The starting design is a nanobody that sits against a helix and the neighbouring strand and loops of its target, an Arm DNA-binding domain-containing protein from Pseudomonas.

Target sequence: MVLTNTAVRHARPRAKNYTLPDFDGLALFVNTKGTKSWHFRFSWAGKQPRISLGTYPEIGLRDARALTTVFLRAADNKFTSHVFRNG

Starting nanobody: QVQLVESGGGSVQAGGSLRLSCAASGVSISDLVMGWFRQAPGKQREFVAAINNRGDYPYYADSVKGRFTITRDNAKNTMYLQMDSLKPEDTAVYYCNAYELYWDGTVGRYWGQGTQVTVSS

Here is the predicted structure of the unmutated complex.
Amino acid sequence: MVLTNTAVRHARPRAKNYTLPDFDGLALFVNTKGTKSWHFRFSWAGKQPRISLGTYPEIGLRDARALTTVFLRAADNKFTSHVFRNG
Amino acid sequence: QVQLVESGGGSVQAGGSLRLSCAASGVSISDLVMGWFRQAPGKQREFVAAINNRGDYPYYADSVKGRFTITRDNAKNTMYLQMDSLKPEDTAVYYCNAYELYWDGTVGRYWGQGTQVTVSS
């Protein structure tokens, strides 16, 4: 099931951290204090990186979906390689 | 160390233009997804724009679409935000930000210190 703006806005903290999935690897992560963070998961080099894109409402649902596409466009060139880290 | 430094902020009349720069050091921006956020006084920080590492896939928040243009110049290791048709509601501190994916699958996230943009009517 995909998220709606209402579902994101009204997500409440629970006893444990939880996620509300959207599509294409995007999910809203809700911690026990009620902080809502956009997480994006994808497959890369045999690993499953998880990127924290930022928080709601800093980033709304539409913008979070678009950011995953920006990252998917980056990841397409790195399927069999890794980002070289300086330092 | 990775460092992002914004410049190009200032004061301008409504309808005017400014171009912000985000110069990076300690990393090549050719490997980064980069973006701009802004925070107006008394408001939460909000997303403005992002661009993929190649520079061919920009994205804009609805509030700035058609007025702002994000670009990058990998040779100068600098990202830009061209801001046209500025409005008083664009008044904010503007922050550049970048995401770096490391070999171990972790992600670094970097911020500049911000540059003030003031748009007067």

Numbering is sequential along each chain and follows no antibody scheme. In the binder's CDR2 loop, Tyr57 and Tyr59 lie along the target helix from Asp63 to Arg73. In CDR3, Tyr99 meets target Ile51, Leu53 and Phe71, while Leu101 rests against target Phe42, Trp44 and Pro49. The framework also takes part, with Phe37, Arg45 and Phe47 gathered around target Glu58. All structures and binding effects described here are computed predictions, not experimental measurements.

What happens when the starting design receives R54Q, Y102K and W103R?

Prediction: The variant is a far better predicted binder. Binder Arg54 hydrogen-bonds to the backbone of target Arg73, whereas Gln54 leans on target Ala75. Position 102 trades contact with target Arg85 for a backbone hydrogen bond to target Trp44, and position 103 stays peripheral. The pose shifts, and binder Tyr99 and Arg109 gain hydrogen bonds to the backbone of target Ser52. This new seating may explain the gain, but no single substitution can be credited. All three carry forward into the reference, the best design so far, on which the next variant is built and judged.

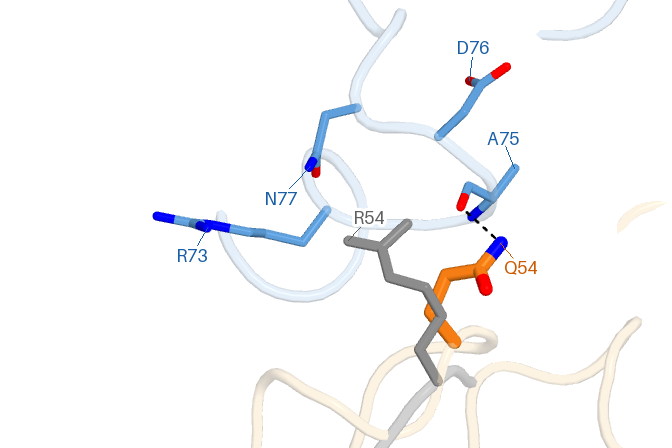
R54Q near target Arg73, Ala75 and Asn77, with the old side chain gray, the new one orange and target residues blue. Only one of the repeated predictions is pictured each time, with dashes for its possible hydrogen bonds; a bond that most other predictions lack is treated as absent in the text.

How does the reference respond to N52D and Y99H?

Prediction: The predicted effect is positive. Binder Asn52 contacts target Val70 and Arg73, while Asp52 hydrogen-bonds to target Asn77 instead. His99 keeps the tyrosine's contact with target Phe71 and its bond to the Ser52 backbone, but gives up Ile51 and Leu53. Binder Arg109 also loses its bond to target Ser52. A compact polar ring may suit position 99, or the benefit may come from Asp52. Both substitutions join the reference.

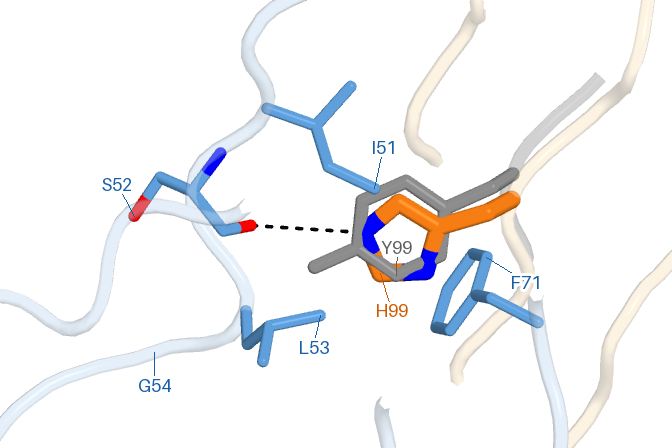
Y99H beside target Ile51, Ser52, Leu53 and Phe71.

What do N53M, Y57D and L101D do together?

Prediction: Their predicted effect is strongly negative, and the reference stands. There, binder Asn53 hydrogen-bonds to target Asn77, Tyr57 covers part of the target helix, and Leu101 nestles among target Phe42, Trp44, Ala74 and Lys78. The variant cannot be placed reliably, so its contacts are unknown. Burying a carboxylate is generally costly, which makes either aspartate a plausible cause.

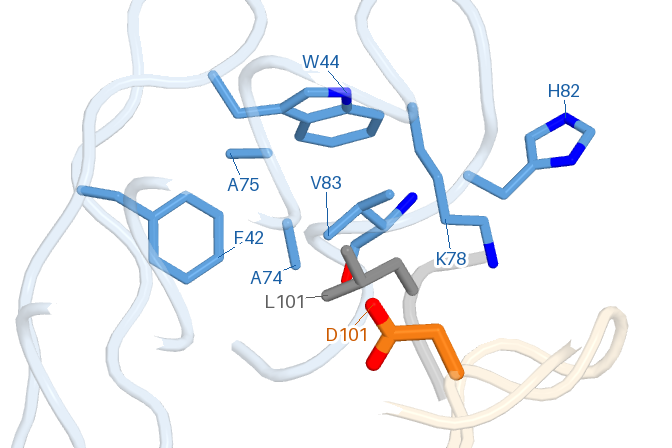
L101D with target Phe42, Trp44, Ala74 and Lys78.

How does a variant with A50L, Y57F and D104Y fare?

Prediction: It is a much poorer predicted binder and is set aside. Binder Leu50 reaches target Leu67, Val70 and Phe71, where alanine only grazes Leu67. However, Phe57 loses target Thr69 and Val70, and Tyr104 lacks the backbone hydrogen bond from Asp104 to target Lys47. The pose shifts, and binder Leu101 and Lys102 both leave target Trp44. New hydrophobic contact in one place apparently fails to repay the losses elsewhere.

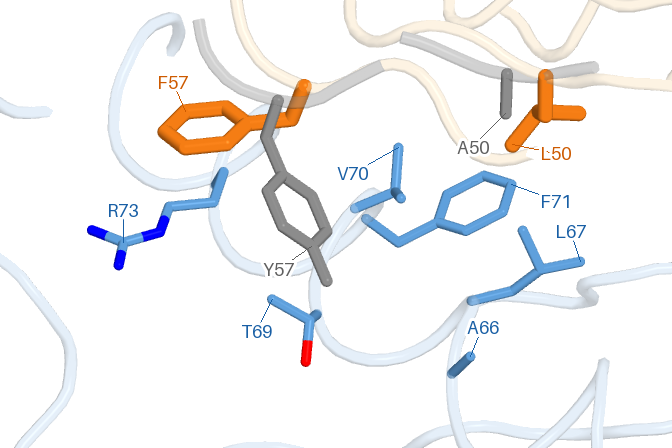
Y57F and A50L along target Leu67, Thr69, Val70, Phe71 and Arg73.

What follows from D31W, N53Q and V107W?

Prediction: The predicted effect is large and negative, so none is kept. In the reference, binder Asp31 forms a salt bridge with target Lys78, Asn53 bonds to target Asn77, and Val107 fits against target Pro49 and Ile51. No dependable arrangement emerges for the variant. Tryptophan cannot make the salt bridge, and the larger side chains may crowd the interface.

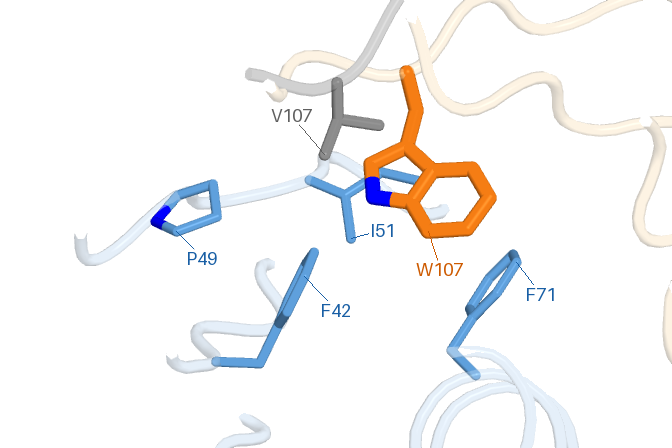
V107W with target Phe42, Pro49, Ile51 and Phe71.

Where do N53D, Y57F and H99Y take the design?

Prediction: They yield a far poorer predicted binder, leaving the reference unchanged. Binder Asp53 preserves the contacts with target Ala74 and Asn77, and Tyr99 keeps target Ser52 and Phe71 while adding Ile51. The visible loss is at Phe57, which holds target Arg73 but again lets go of Thr69 and Val70. The tyrosine hydroxyl may help seat that ring, though the contacts hardly account for so large a drop.

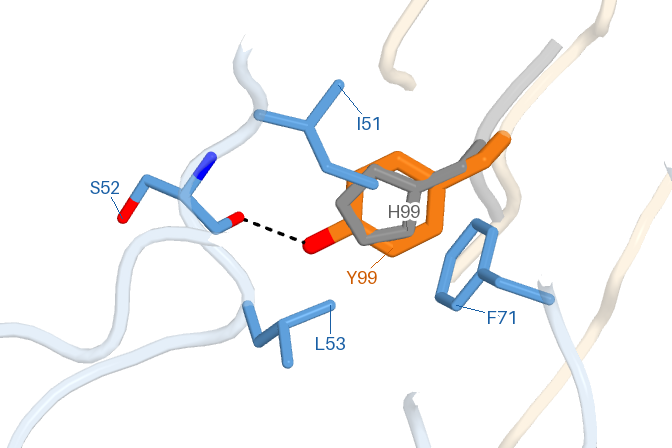
H99Y next to target Ile51, Ser52, Leu53 and Phe71.

What if the substitutions are V33N, N53P and Y59S?

Prediction: The predicted effect is sharply negative, and the variant is dropped. In the reference, binder Val33 touches target Phe71, Asn53 bonds to target Asn77, and Tyr59 lies over target Asp63 and Ala66 while hydrogen-bonding to Asp63. The variant's placement is too uncertain to read. Each change could hurt: asparagine puts polarity beside an aromatic ring, proline has no side-chain hydrogen bond to offer, and serine lacks tyrosine's reach.

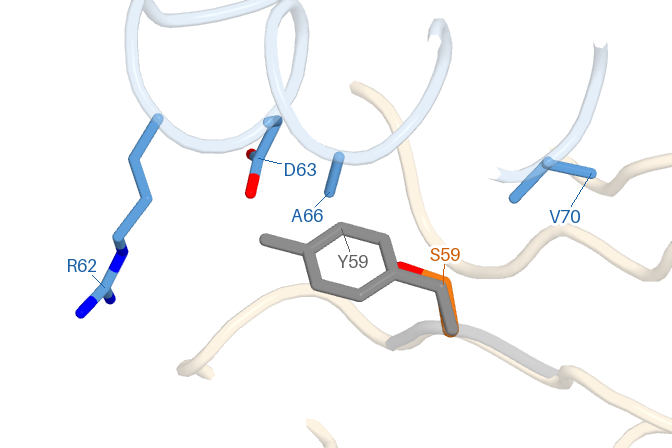
Y59S, with the variant laid onto the earlier design's pose, near target Arg62, Asp63, Ala66 and Val70.

How do Y57N and Y59M compare with the two tyrosines?

Prediction: The result is a much poorer predicted binder, so the tyrosines stay. Binder Asn57 retains only target Arg73, losing Thr69 and Val70. Met59 finds nonpolar partners in target Ala66, Leu67 and Val70 but forfeits the hydrogen bond to Asp63. Although binder Arg109 regains its bond to target Ser52, the helix seems better served by broad rings with polar tips.

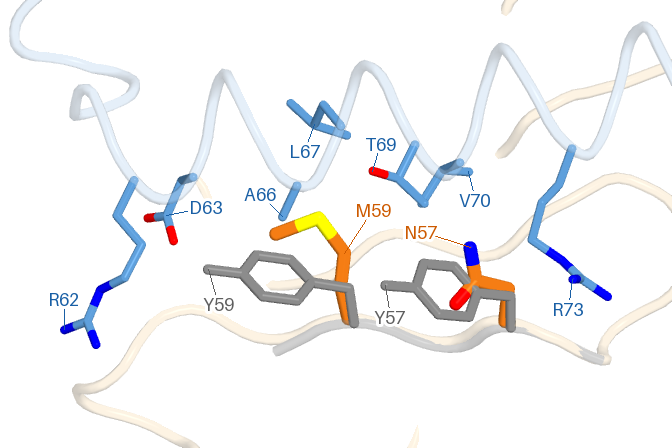
Y59M and Y57N along target Asp63, Ala66, Leu67, Val70 and Arg73.

What comes of pairing H99Y with D104Y?

Prediction: The pair has a negative predicted effect and is not adopted. Binder Tyr99 still meets target Phe71, but its hydrogen bond moves from the backbone of target Ser52 to that of Leu53. Tyr104 rests on target Trp44 in place of the backbone bond to Lys47. Binder Tyr57, though unchanged, loses target Thr69 and Val70, which suggests that CDR3 substitutions can disturb the fit of CDR2.

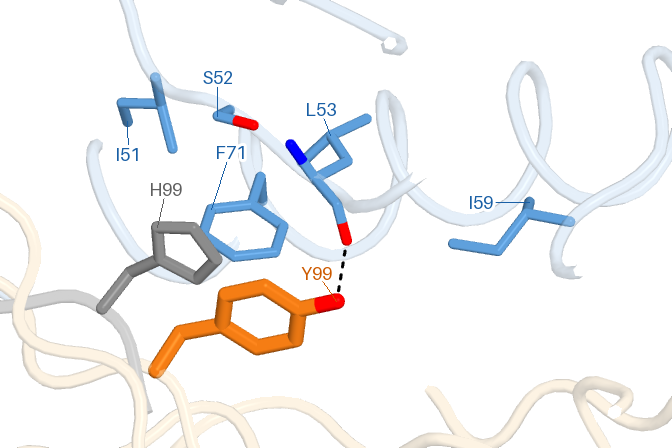
H99Y among target Ser52, Leu53, Ile59 and Phe71.

What is the effect of Y57D with G105M?

Prediction: This is a far poorer predicted binder, and the reference holds. Binder Tyr57 normally covers target Thr69, Val70 and Arg73, while Gly105 skims the target loop around Trp44 and Lys47. The variant has no trustworthy pose to inspect. Aspartate removes the aromatic surface, and methionine may restrict a turn that glycine allows.

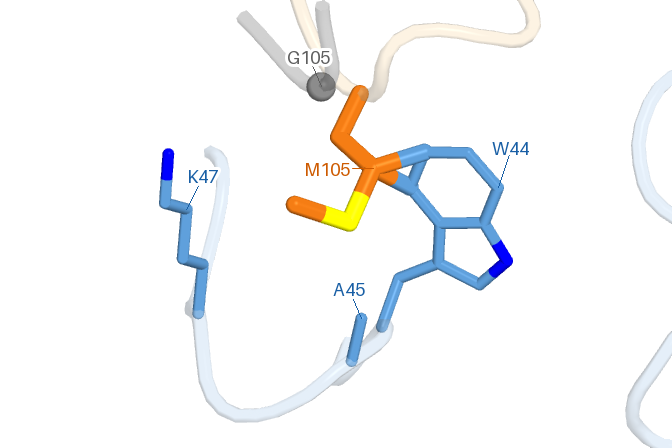
G105M near target Trp44, Ala45 and Lys47.

How does the design behave with Q54R, H99Y and K102D?

Prediction: The predicted effect is negative, and nothing carries forward. Binder Arg54 touches target Asn77 just as glutamine does, and Tyr99 again bonds to target Leu53 instead of Ser52. Asp102 loses the backbone hydrogen bond to target Trp44. Binder Arg103 picks up target Phe79, but Leu101 leaves target Phe42 and Trp44, and Asp104 releases target Lys47. A looser hold on this target loop is a plausible explanation.

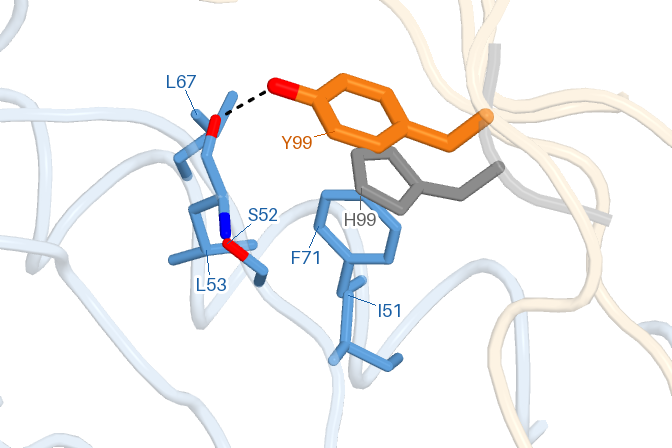
H99Y with target Ser52, Leu53, Leu67 and Phe71.

What do D52Y and Y59M bring?

Prediction: They make a much poorer predicted binder and are discarded. Binder Tyr52 keeps the hydrogen bond to target Asn77 and adds contact with Ala74 and Lys78. Met59 touches target Ala66 and Val70 but again loses Asp63. In the framework, Phe37 parts from target Glu58 and Arg45 loses its salt bridge to that residue. These losses probably outweigh the added surface.

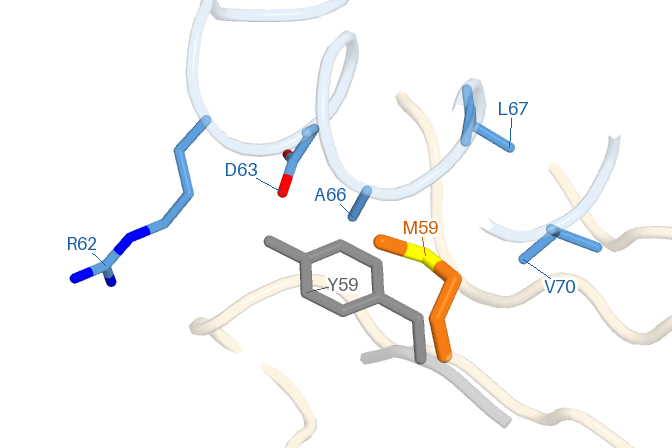
Y59M beside target Asp63, Ala66, Leu67 and Val70.

How much do S30G and Y59F matter?

Prediction: The predicted effect is strongly negative, so neither is retained. Binder Ser30 only brushes target Lys78, and Gly30 has no consistent partner. Phe59 still lies on target Asp63 and Ala66 and adds Arg62, but without a hydroxyl it cannot hydrogen-bond to Asp63. That bond is the likeliest explanation, although glycine could also make CDR1 too flexible.

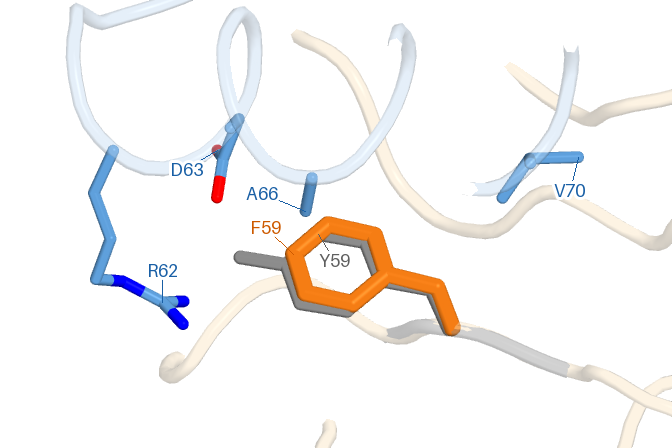
Y59F against target Arg62, Asp63 and Ala66.

What results from Y59H, K102E and R109W?

Prediction: A far poorer predicted binder results, and the reference remains. There, binder Tyr59 bonds to target Asp63, Lys102 makes a backbone bond to target Trp44, and Arg109 lightly meets the target strand at Ser52 to Gly54. The variant finds no convincing position. Histidine may be too short to stand in for tyrosine, and the two CDR3 charge changes may also contribute.

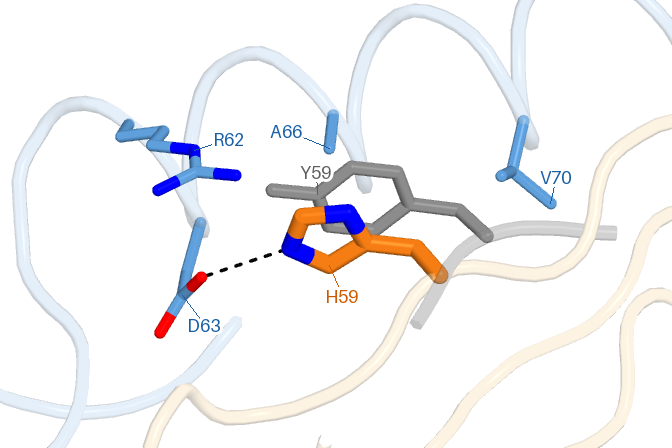
Y59H with target Arg62, Asp63, Ala66 and Val70.

How do G105Y and R109D play out?

Prediction: Their predicted effect is heavily negative, and both are left behind. The original residues touch the target only faintly, and neither replacement makes a lasting contact. Yet the pose shifts: binder Phe37 loses target Glu58, Phe47 loses its backbone bond to the same residue, and Tyr59 no longer lies against target Asp63. New contacts appear, including binder Leu101 with target Phe71. Local contacts do not explain the shift, so an indirect effect on loop shape or charge is possible.

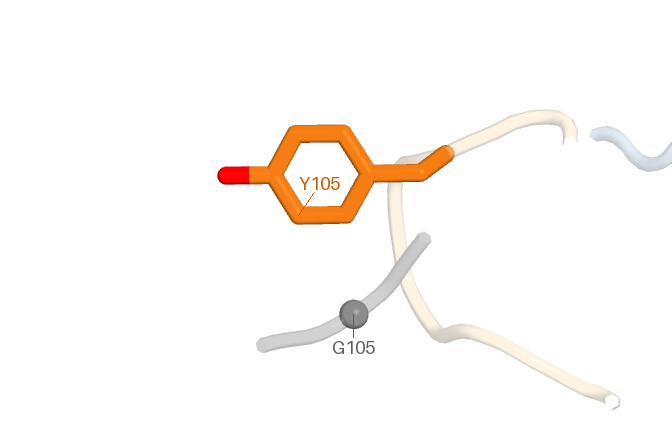
G105Y, with the old binder laid onto the new pose and no target residue close enough to be drawn.

What changes with D31E and H99F?

Prediction: The variant is a poorer predicted binder and does not replace the reference. Binder Glu31 maintains the salt bridge with target Lys78. Phe99 keeps target Phe71 and adds Ile51, but its ring cannot hydrogen-bond to the Ser52 backbone. Binder Arg109 gains such a bond, apparently without making up the difference. This hints that position 99 benefits from a polar ring, though the longer Glu31 may share responsibility.

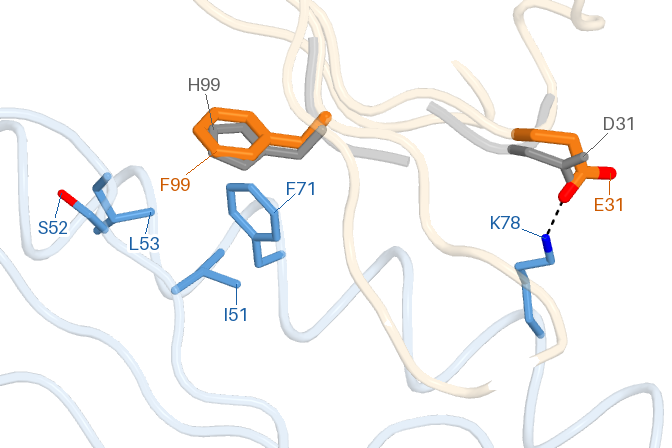
H99F and D31E with target Ile51, Ser52, Phe71 and Lys78.

The best design overall carries N52D, R54Q, Y99H, Y102K and W103R. It is a far better predicted binder than the start, and its interface is modelled with moderate confidence.

Final nanobody: QVQLVESGGGSVQAGGSLRLSCAASGVSISDLVMGWFRQAPGKQREFVAAIDNQGDYPYYADSVKGRFTITRDNAKNTMYLQMDSLKPEDTAVYYCNAHELKRDGTVGRYWGQGTQVTVSS

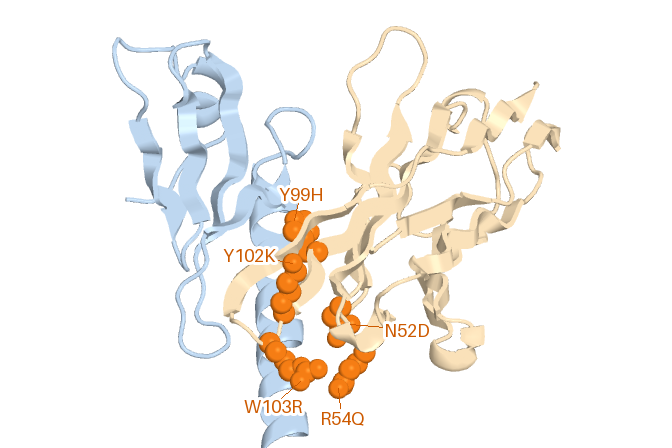
The whole final complex, with the target pale blue, the binder pale orange and side chains that differ from the start as orange spheres.

Along the target helix, the predictions favor tyrosines at binder positions 57 and 59, the first covering target Thr69, Val70 and Arg73 and the second hydrogen-bonding to target Asp63. Every variant replacing either is a far poorer predicted binder, though each has other changes too. Short polar side chains at binder positions 52 and 53 suit target Asn77, with Gln54 alongside, and binder Asp31 pairs with target Lys78.

In CDR3, they favor a compact polar ring, His99, between target Ser52 and Phe71, hydrophobic Leu101 against target Phe42 and Trp44, and Val107 against target Pro49 and Ile51. Binder Lys102 and Asp104 add backbone bonds to target Trp44 and Lys47. The framework completes the interface with Phe37, Arg45 and Phe47 around target Glu58.

The predictions argue against acidic residues at the binder's hydrophobic contacts, removal of the CDR2 tyrosine hydroxyls, and bulky replacements at binder positions 104, 105 and 107, although this evidence comes from combined substitutions. On this target, extra contact surface is not predicted to pay when it costs the established hydrogen bonds.